The starting design is an antibody Fv that sits across a helix and a neighboring strand of its target, an archaeal DUF2073 domain-containing protein.

Target: MKIEIISEKVTRRLSSSDKVRMIIERVKGKSILVLEERLRPEEQAELIKETMLEIDFRDFNGIEVVTLNGEKKGGKITVVAPSDIVEVTREGDMISLMYVAGCIK

Starting design: VH: QVQLQESGPGLVKPSQTLSLSCTVSGGSISDSDYLWSWIRQYPGKGLEWIGYIYDGGRTKYNPSLKSRITISQHTSENQFSLKLNSVTVADTAVYYCARLNRESKRGLDFDIWGQGTMVTVSS VL: QSVLTQPPSASGSPGQSVTISCTGTSSSNWSIVLISWYQHHPGKAPKLIISEASKRPSGVPDRFSGSKSGNTASLTVSGLQAEDEAEYYCSSIGLKGRAVFGGGTKLTVL

Here is the predicted structure of the unmutated complex.
Amino acid sequence: MKIEIISEKVTRRLSSSDKVRMIIERVKGKSILVLEERLRPEEQAELIKETMLEIDFRDFNGIEVVTLNGEKKGGKITVVAPSDIVEVTREGDMISLMYVAGCIK
Amino acid sequence: QVQLQESGPGLVKPSQTLSLSCTVSGGSISDSDYLWSWIRQYPGKGLEWIGYIYDGGRTKYNPSLKSRITISQHTSENQFSLKLNSVTVADTAVYYCARLNRESKRGLDFDIWGQGTMVTVSS
Amino acid sequence: QSVLTQPPSASGSPGQSVTISCTGTSSSNWSIVLISWYQHHPGKAPKLIISEASKRPSGVPDRFSGSKSGNTASLTVSGLQAEDEAEYYCSSIGLKGRAVFGGGTKLTVL
Repeated sequence: MKIEIISEKVTRRLSSSDKVRMIIERVKGKSILVLEERLRPEEQAELIKETMLEIDFRDFNGIEVVTLNGEKKGGKITVVAPSDIVEVTREGDMISLMYVAGCIK
Repeated sequence: QVQLQESGPGLVKPSQTLSLSCTVSGGSISDSDYLWSWIRQYPGKGLEWIGYIYDGGRTKYNPSLKSRITISQHTSENQFSLKLNSVTVADTAVYYCARLNRESKRGLDFDIWGQGTMVTVSS
Repeated sequence: QSVLTQPPSASGSPGQSVTISCTGTSSSNWSIVLISWYQHHPGKAPKLIISEASKRPSGVPDRFSGSKSGNTASLTVSGLQAEDEAEYYCSSIGLKGRAVFGGGTKLTVL
């Protein structure tokens, strides 16, 4: 399992559809993604719809997502992870990632 | 025009298994654009999603009911079914089957519903 | 427990407008992103009236409209008619593929 941090410079060059496809492909490949942005409303909707097309209870059972919204512009971070392997939680200004119970053992 | 119709017994005794069928007409249960769902409404309360079946037998269930639910697909009869084990009076509800649309670039919504069937769990 | 909160009731007189709210718990889990609205007359099948927060399916009167702002979706019924008296539910599906419904709102036409 990999953690991939993707700069805003990279994601800014992607169309909304390409960004959504990249997220799904990498999360299905067992990556945790950290994006330096908040997804746009249309990207959030597209990600949910495309995730529903890809769900398979054996290999891919959905996506965990958490966004930290900075108090001002900048500092926005979105963490995306495979939901059957990692829980992603937010506690104030902190994002925590934990293995799903029974996943390792 | 696609239509859904629930069928099954209206009365079930406590501790038994509730079994319902939903017949799909005017369309195919094998259409990969759709997930075939069960939803119930407890008397005087709101709707509760039970689960769905899709893609030749894949299922997802409401976690609160997961240990008691089996949803099955019967492709030759163009039907899908619900079994809910170990029922109590709390399972008394109107049970609906519904089609969840997941067509690309469309809404993700329950676009077709059956009329519902009342199931009473009597003590 | 529903993650979508609706008022239990609403009312209006014929010809008036009524707005029903549907509030999600938090933006961090995207509970309000894809909202649909259903009309339910007792004894009949529920009917999809709004998709994707604001889109009307074919055959739904244009007096029904939907919107979303912040963590709240709204259904507005304008030009109220007697047949609009029904239960109204919002619903969403998230990234885990689970559906949730709001608690429902009973709309009374006075």

Numbering is sequential along each chain. Light-chain W30, V33, L34 and L95 cover the target's I48, with heavy-chain Y52 and L108 against its M52. Heavy-chain R58 and light-chain E52 and K96 form salt bridges to target D56, K49 and E64, respectively. All structures and binding outcomes here are computed, not measured.

What happens with heavy-chain G107W and L108I plus light-chain V33H and L34E?

Computed binding goes down. In a shifted pose, W107 reaches the target helix, but H33 and E34 both leave target I48. Polar side chains may suit this hydrophobic patch poorly.

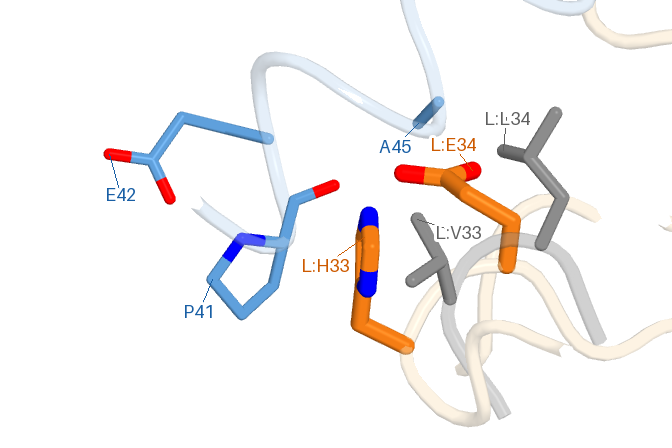
Light-chain V33H and L34E near target P41 and A45, overlaid on the new pose, with old side chains gray, new ones orange and target residues blue. In every panel, a dashed line is a polar contact in that particular model; the text follows the consensus of the predictions, so the two can differ.

What does light-chain S31D do?

Predicted binding is essentially unchanged. Neither side chain makes steady contact with the target here, so the starting design stays.

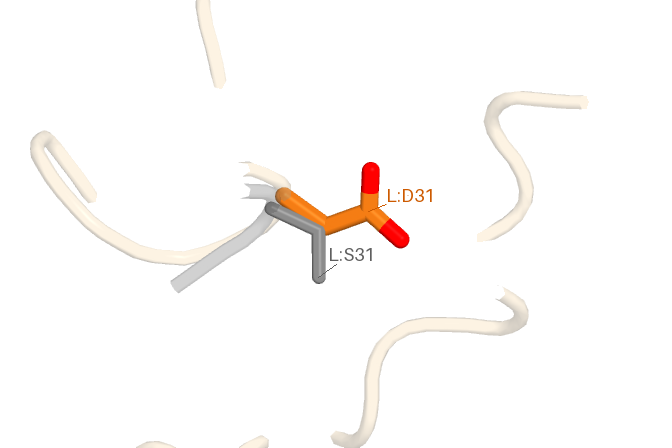
Light-chain S31D, with no target residue close enough to draw.

How about heavy-chain S104D and R106K with light-chain E52Q and L95A?

The predicted effect is neutral. A95 keeps only target I63 from leucine's hydrophobic cluster, Q52 gives up the K49 salt bridge, and D104 sits near like-charged target E50. New hydrogen bonds, including K106's to target K49, may compensate.

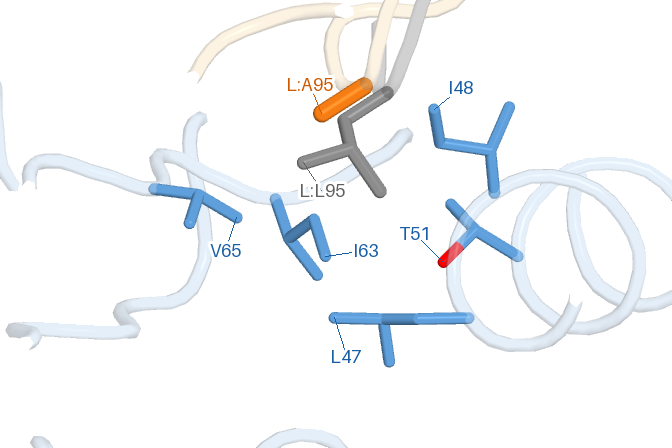
Light-chain L95A beside target L47, I48, I63 and V65.

What comes of heavy-chain Y52Q with light-chain L34H, L95A and G97K?

The combination is computed to be unfavorable. Q52 only grazes target M52, and A95 is too short to fill the space by I48, I63 and V65. K97's new contact with M52 apparently cannot replace that packing.

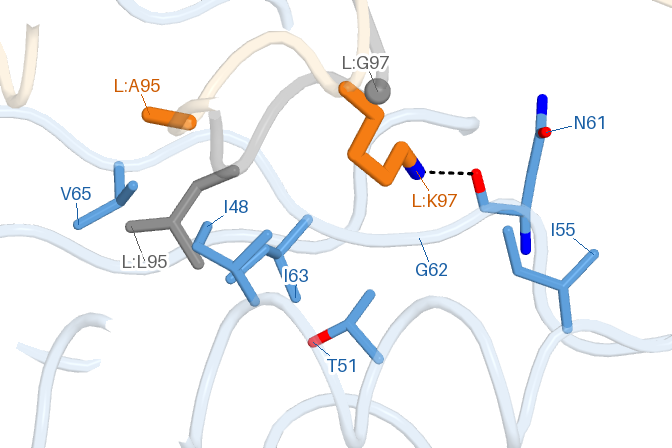
Light-chain L95A and G97K near target I48, I63 and V65, overlaid on the new pose.

And heavy-chain R102Y and R106Q with light-chain L34E and I93L?

These are predicted to weaken binding. Y102 and Q106 hydrogen-bond to target K49, but the pose moves and E34 loses leucine's contacts with A45 and K49. Glutamate may again be a poor cover for this helix face.

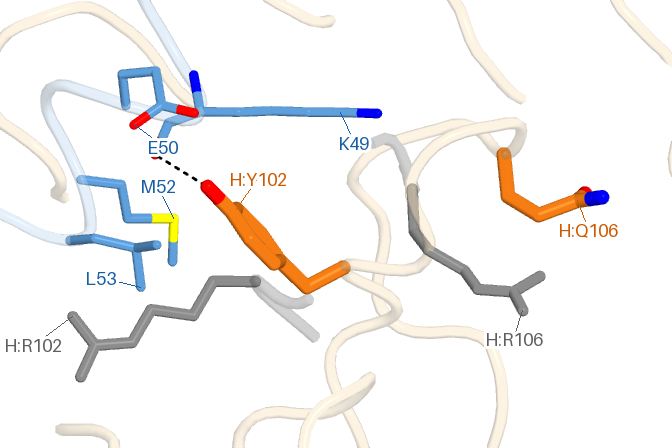
Heavy-chain R102Y and R106Q beside target K49, M52 and L53.

How does the design fare with heavy-chain G57R and light-chain I93F, G94E and L95F?

Computed binding goes up, making this the running best. F95, in CDR-L3, extends to target Q44 while keeping L47, I48, I63 and V65, though it loses a backbone hydrogen bond. The pose shifts, bringing heavy-chain Y54 and R58 onto target L53. The other new residues make little or no contact, so the ring is a plausible but unproven contributor.

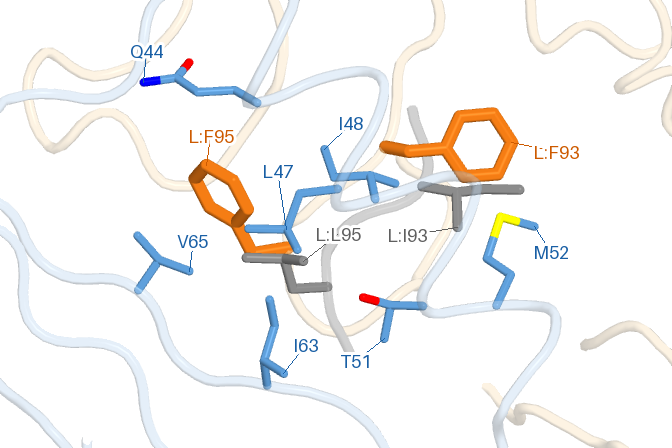
Light-chain L95F and I93F among target Q44, I48, M52 and V65.

What about light-chain L34W?

The predicted effect is negative. Tryptophan gains a hydrogen bond to the backbone of target A45 and reaches K49, but leaves I48. This CDR-L1 position seems better suited to a compact hydrophobic side chain.

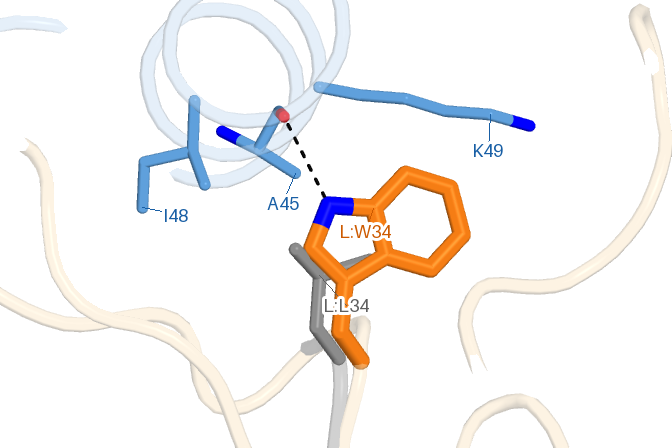
Light-chain L34W against target A45, I48 and K49.

What follows from heavy-chain L100I and S104D with light-chain F93N and F95W?

Computed binding drops sharply. W95 keeps target I48 and I63 but loses Q44, L47 and V65, while the other new residues make no steady contact. The pose shifts, perhaps because the larger ring fits poorly between helix and strand.

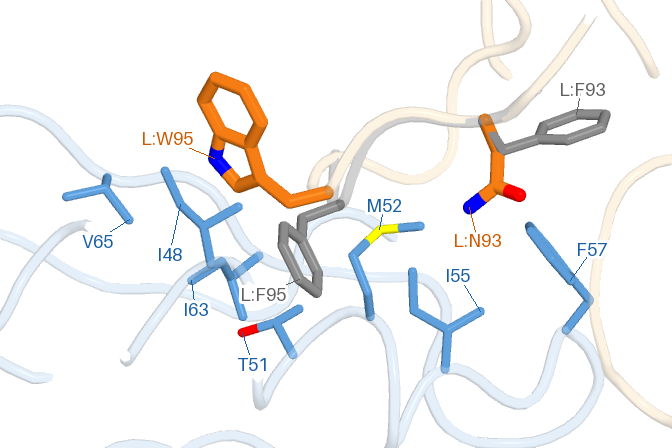
Light-chain F95W and F93N near target I48, M52 and I63, overlaid on the new pose.

What do heavy-chain L35F and T59I with light-chain S28D and S31D bring?

They are predicted to strengthen binding, and all are carried forward. F35 covers target L53 as well as M52, a natural match for an aromatic ring. D28 meets target T67 and hydrogen-bonds through its backbone to R38, where serine made no steady contact. I59 and D31 add little visible contact.

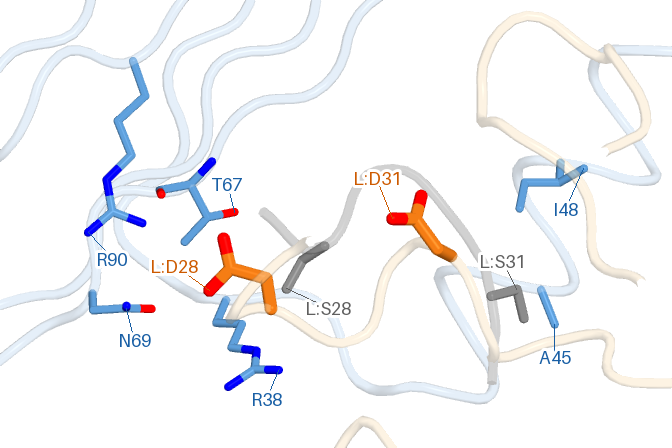
Light-chain S28D and S31D near target R38, T67 and N69.

What is the effect of heavy-chain R58K?

Computed binding holds about level, and arginine stays. Lysine keeps the packing and backbone hydrogen bond at target L53 but loses E54 and I55, suggesting those extra contacts are dispensable.

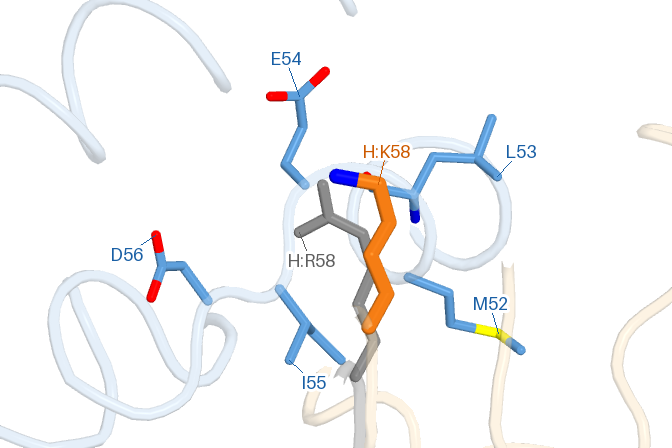
Heavy-chain R58K beside target L53, E54 and I55.

Where does heavy-chain L108I with light-chain V33P, E94G and F95L lead?

The predicted effect is strongly negative. L95 misses target L47 and I63, P33 leaves P41 and Q44, and I108 trades K49 for L53. The pose shifts and heavy-chain Y52 loses target M52, so both hydrophobic patches appear disturbed.

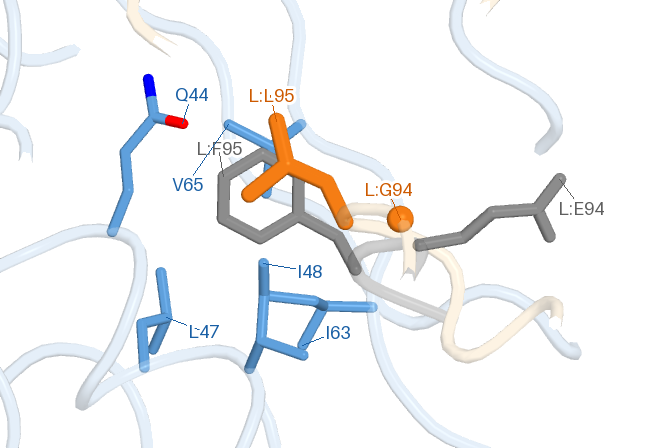
Light-chain F95L and E94G near target L47, I48 and I63.

How do heavy-chain Y52T and R102Q with light-chain D28Q and F95Y compare?

Computed binding falls. Y95 keeps phenylalanine's contacts, but T52 loses target M52, Q102 loses L53 and the E50 salt bridge, and Q28 loses the R38 hydrogen bond. These losses seem likelier causes than the added hydroxyl.

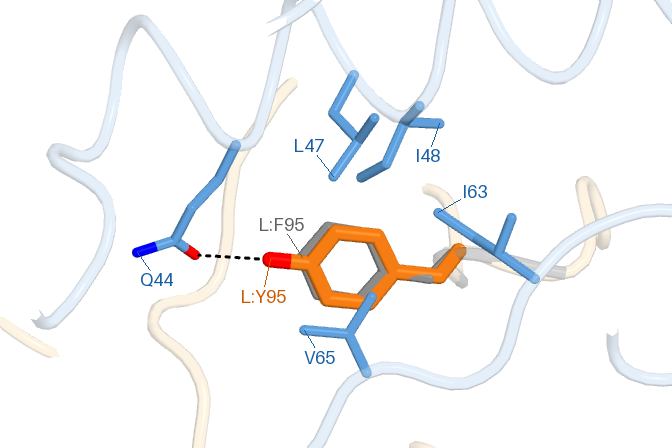
Light-chain F95Y among target Q44, L47, I48, I63 and V65.

What of heavy-chain R58N and L108G with light-chain D28Y and F95K?

This design is computed to be highly unfavorable. It cannot be placed reliably on the target, leaving no contacts to interpret. Removing the leucine from target M52 and putting a charge into the hydrophobic cluster could both hurt.

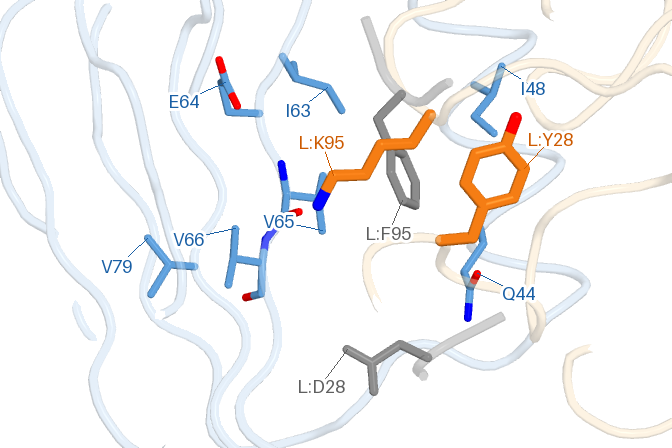
Light-chain F95K and D28Y laid onto the earlier pose, near target I48, I63, V65 and V66.

And heavy-chain Y54W and I59V with light-chain F95V and G97N?

Predicted binding weakens greatly. V95 retains only target V65, and as the pose shifts, heavy-chain F35, W54 and R58 all lose target L53. N97's hydrogen bond to the I48 backbone seems a poor exchange.

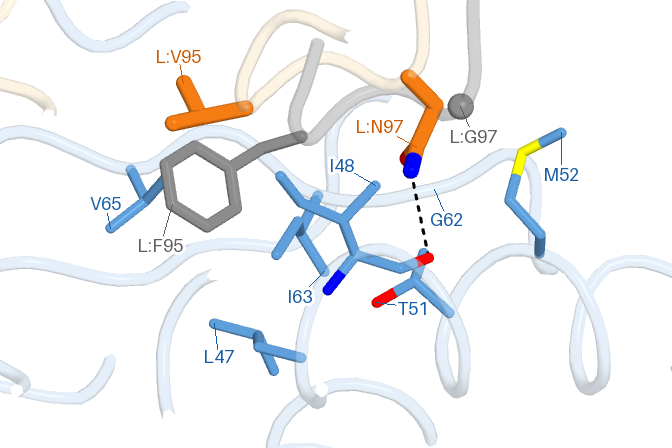
Light-chain F95V and G97N near target I48, M52 and V65.

What does heavy-chain S104E do?

It leaves computed binding much the same. Glutamate only brushes target K49, forming no salt bridge, and serine is kept.

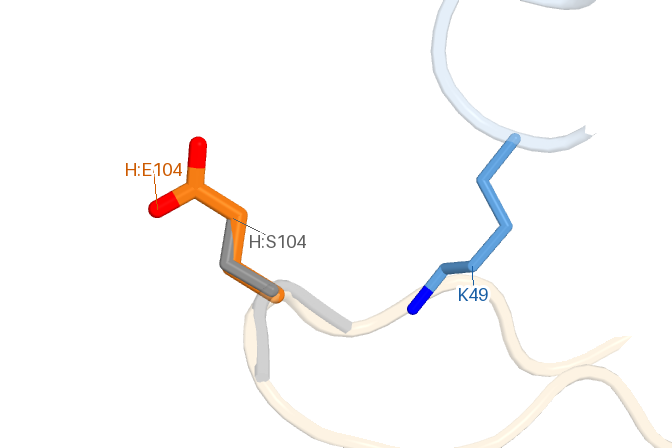
Heavy-chain S104E near target K49.

What happens with light-chain W30R?

The predicted effect is positive, and it becomes the running best. Arginine gives up tryptophan's packing against target Q44, V65 and T67 and makes only glancing contacts. However, light-chain D28 now pairs backbones with target T67, and light-chain S27 hydrogen-bonds to R90. Removing the ring may let CDR-L1 settle along the strand.

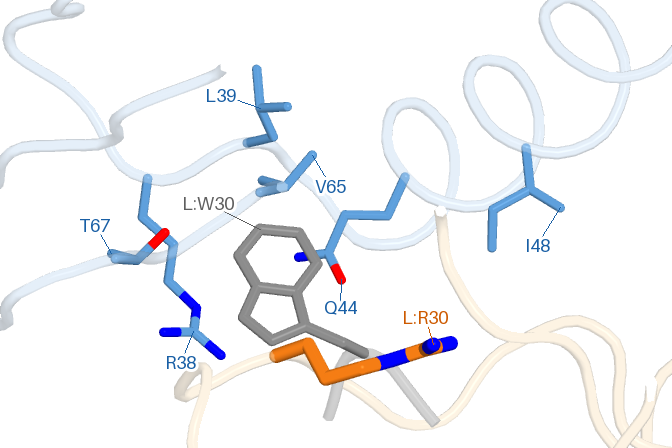
Light-chain W30R near target R38, Q44, V65 and T67.

How do light-chain D28Q, L34F, F93I and K96R fare?

Computed binding goes down. F34 and R96 largely preserve their predecessors' contacts, and I93 gains packing against target I48. But Q28 loses the backbone pairing with T67, and light-chain S27 lets go of R90, which may explain the decline.

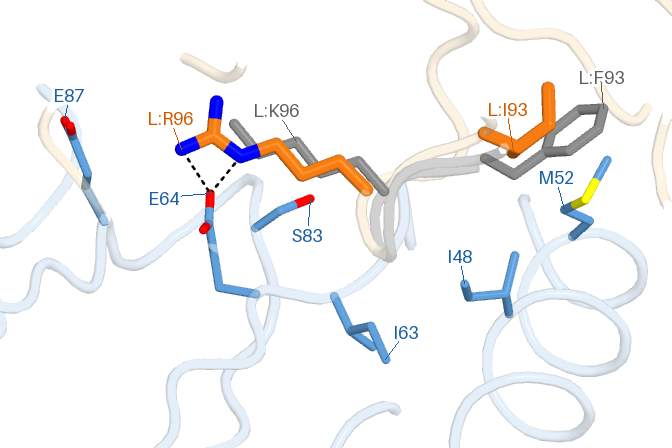
Light-chain K96R and F93I near target I48, I63 and E64.

The best design overall carries heavy-chain L35F, G57R and T59I and light-chain S28D, W30R, S31D, I93F, G94E and L95F. Its modelled interface is confident, and it is predicted to bind far better than the start.

Final design: VH: QVQLQESGPGLVKPSQTLSLSCTVSGGSISDSDYFWSWIRQYPGKGLEWIGYIYDGRRIKYNPSLKSRITISQHTSENQFSLKLNSVTVADTAVYYCARLNRESKRGLDFDIWGQGTMVTVSS VL: QSVLTQPPSASGSPGQSVTISCTGTSSDNRDIVLISWYQHHPGKAPKLIISEASKRPSGVPDRFSGSKSGNTASLTVSGLQAEDEAEYYCSSFEFKGRAVFGGGTKLTVL

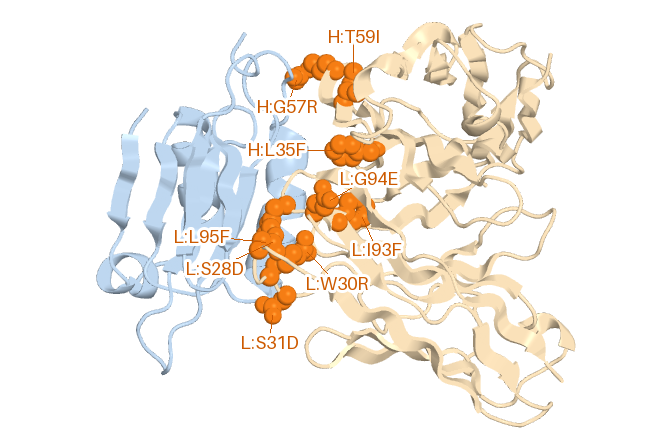
The final complex, with the target pale blue, the binder pale orange and changed side chains as orange spheres.

For this target, the predictions favor hydrophobic cover over two patches. Around target L47, I48 and V65, they favor phenylalanine at light-chain 95, with leucine at 34 against the helix. Over target M52 and L53, they favor aromatics at heavy-chain 35, 52 and 54 and leucine at 108. Most of these preferences are inferred from grouped changes.

Polar contacts frame the patches. Heavy-chain 58 takes arginine or lysine, heavy-chain R102 pairs with target E50, and light-chain K96 with E64. In CDR-L1, the predictions favor arginine over tryptophan at 30, with D28 along the target strand and D31 by target R38.

They argue against tryptophan or glutamate at light-chain 34, small, charged or oversized residues in place of light-chain F95, and smaller polar replacements for heavy-chain Y52.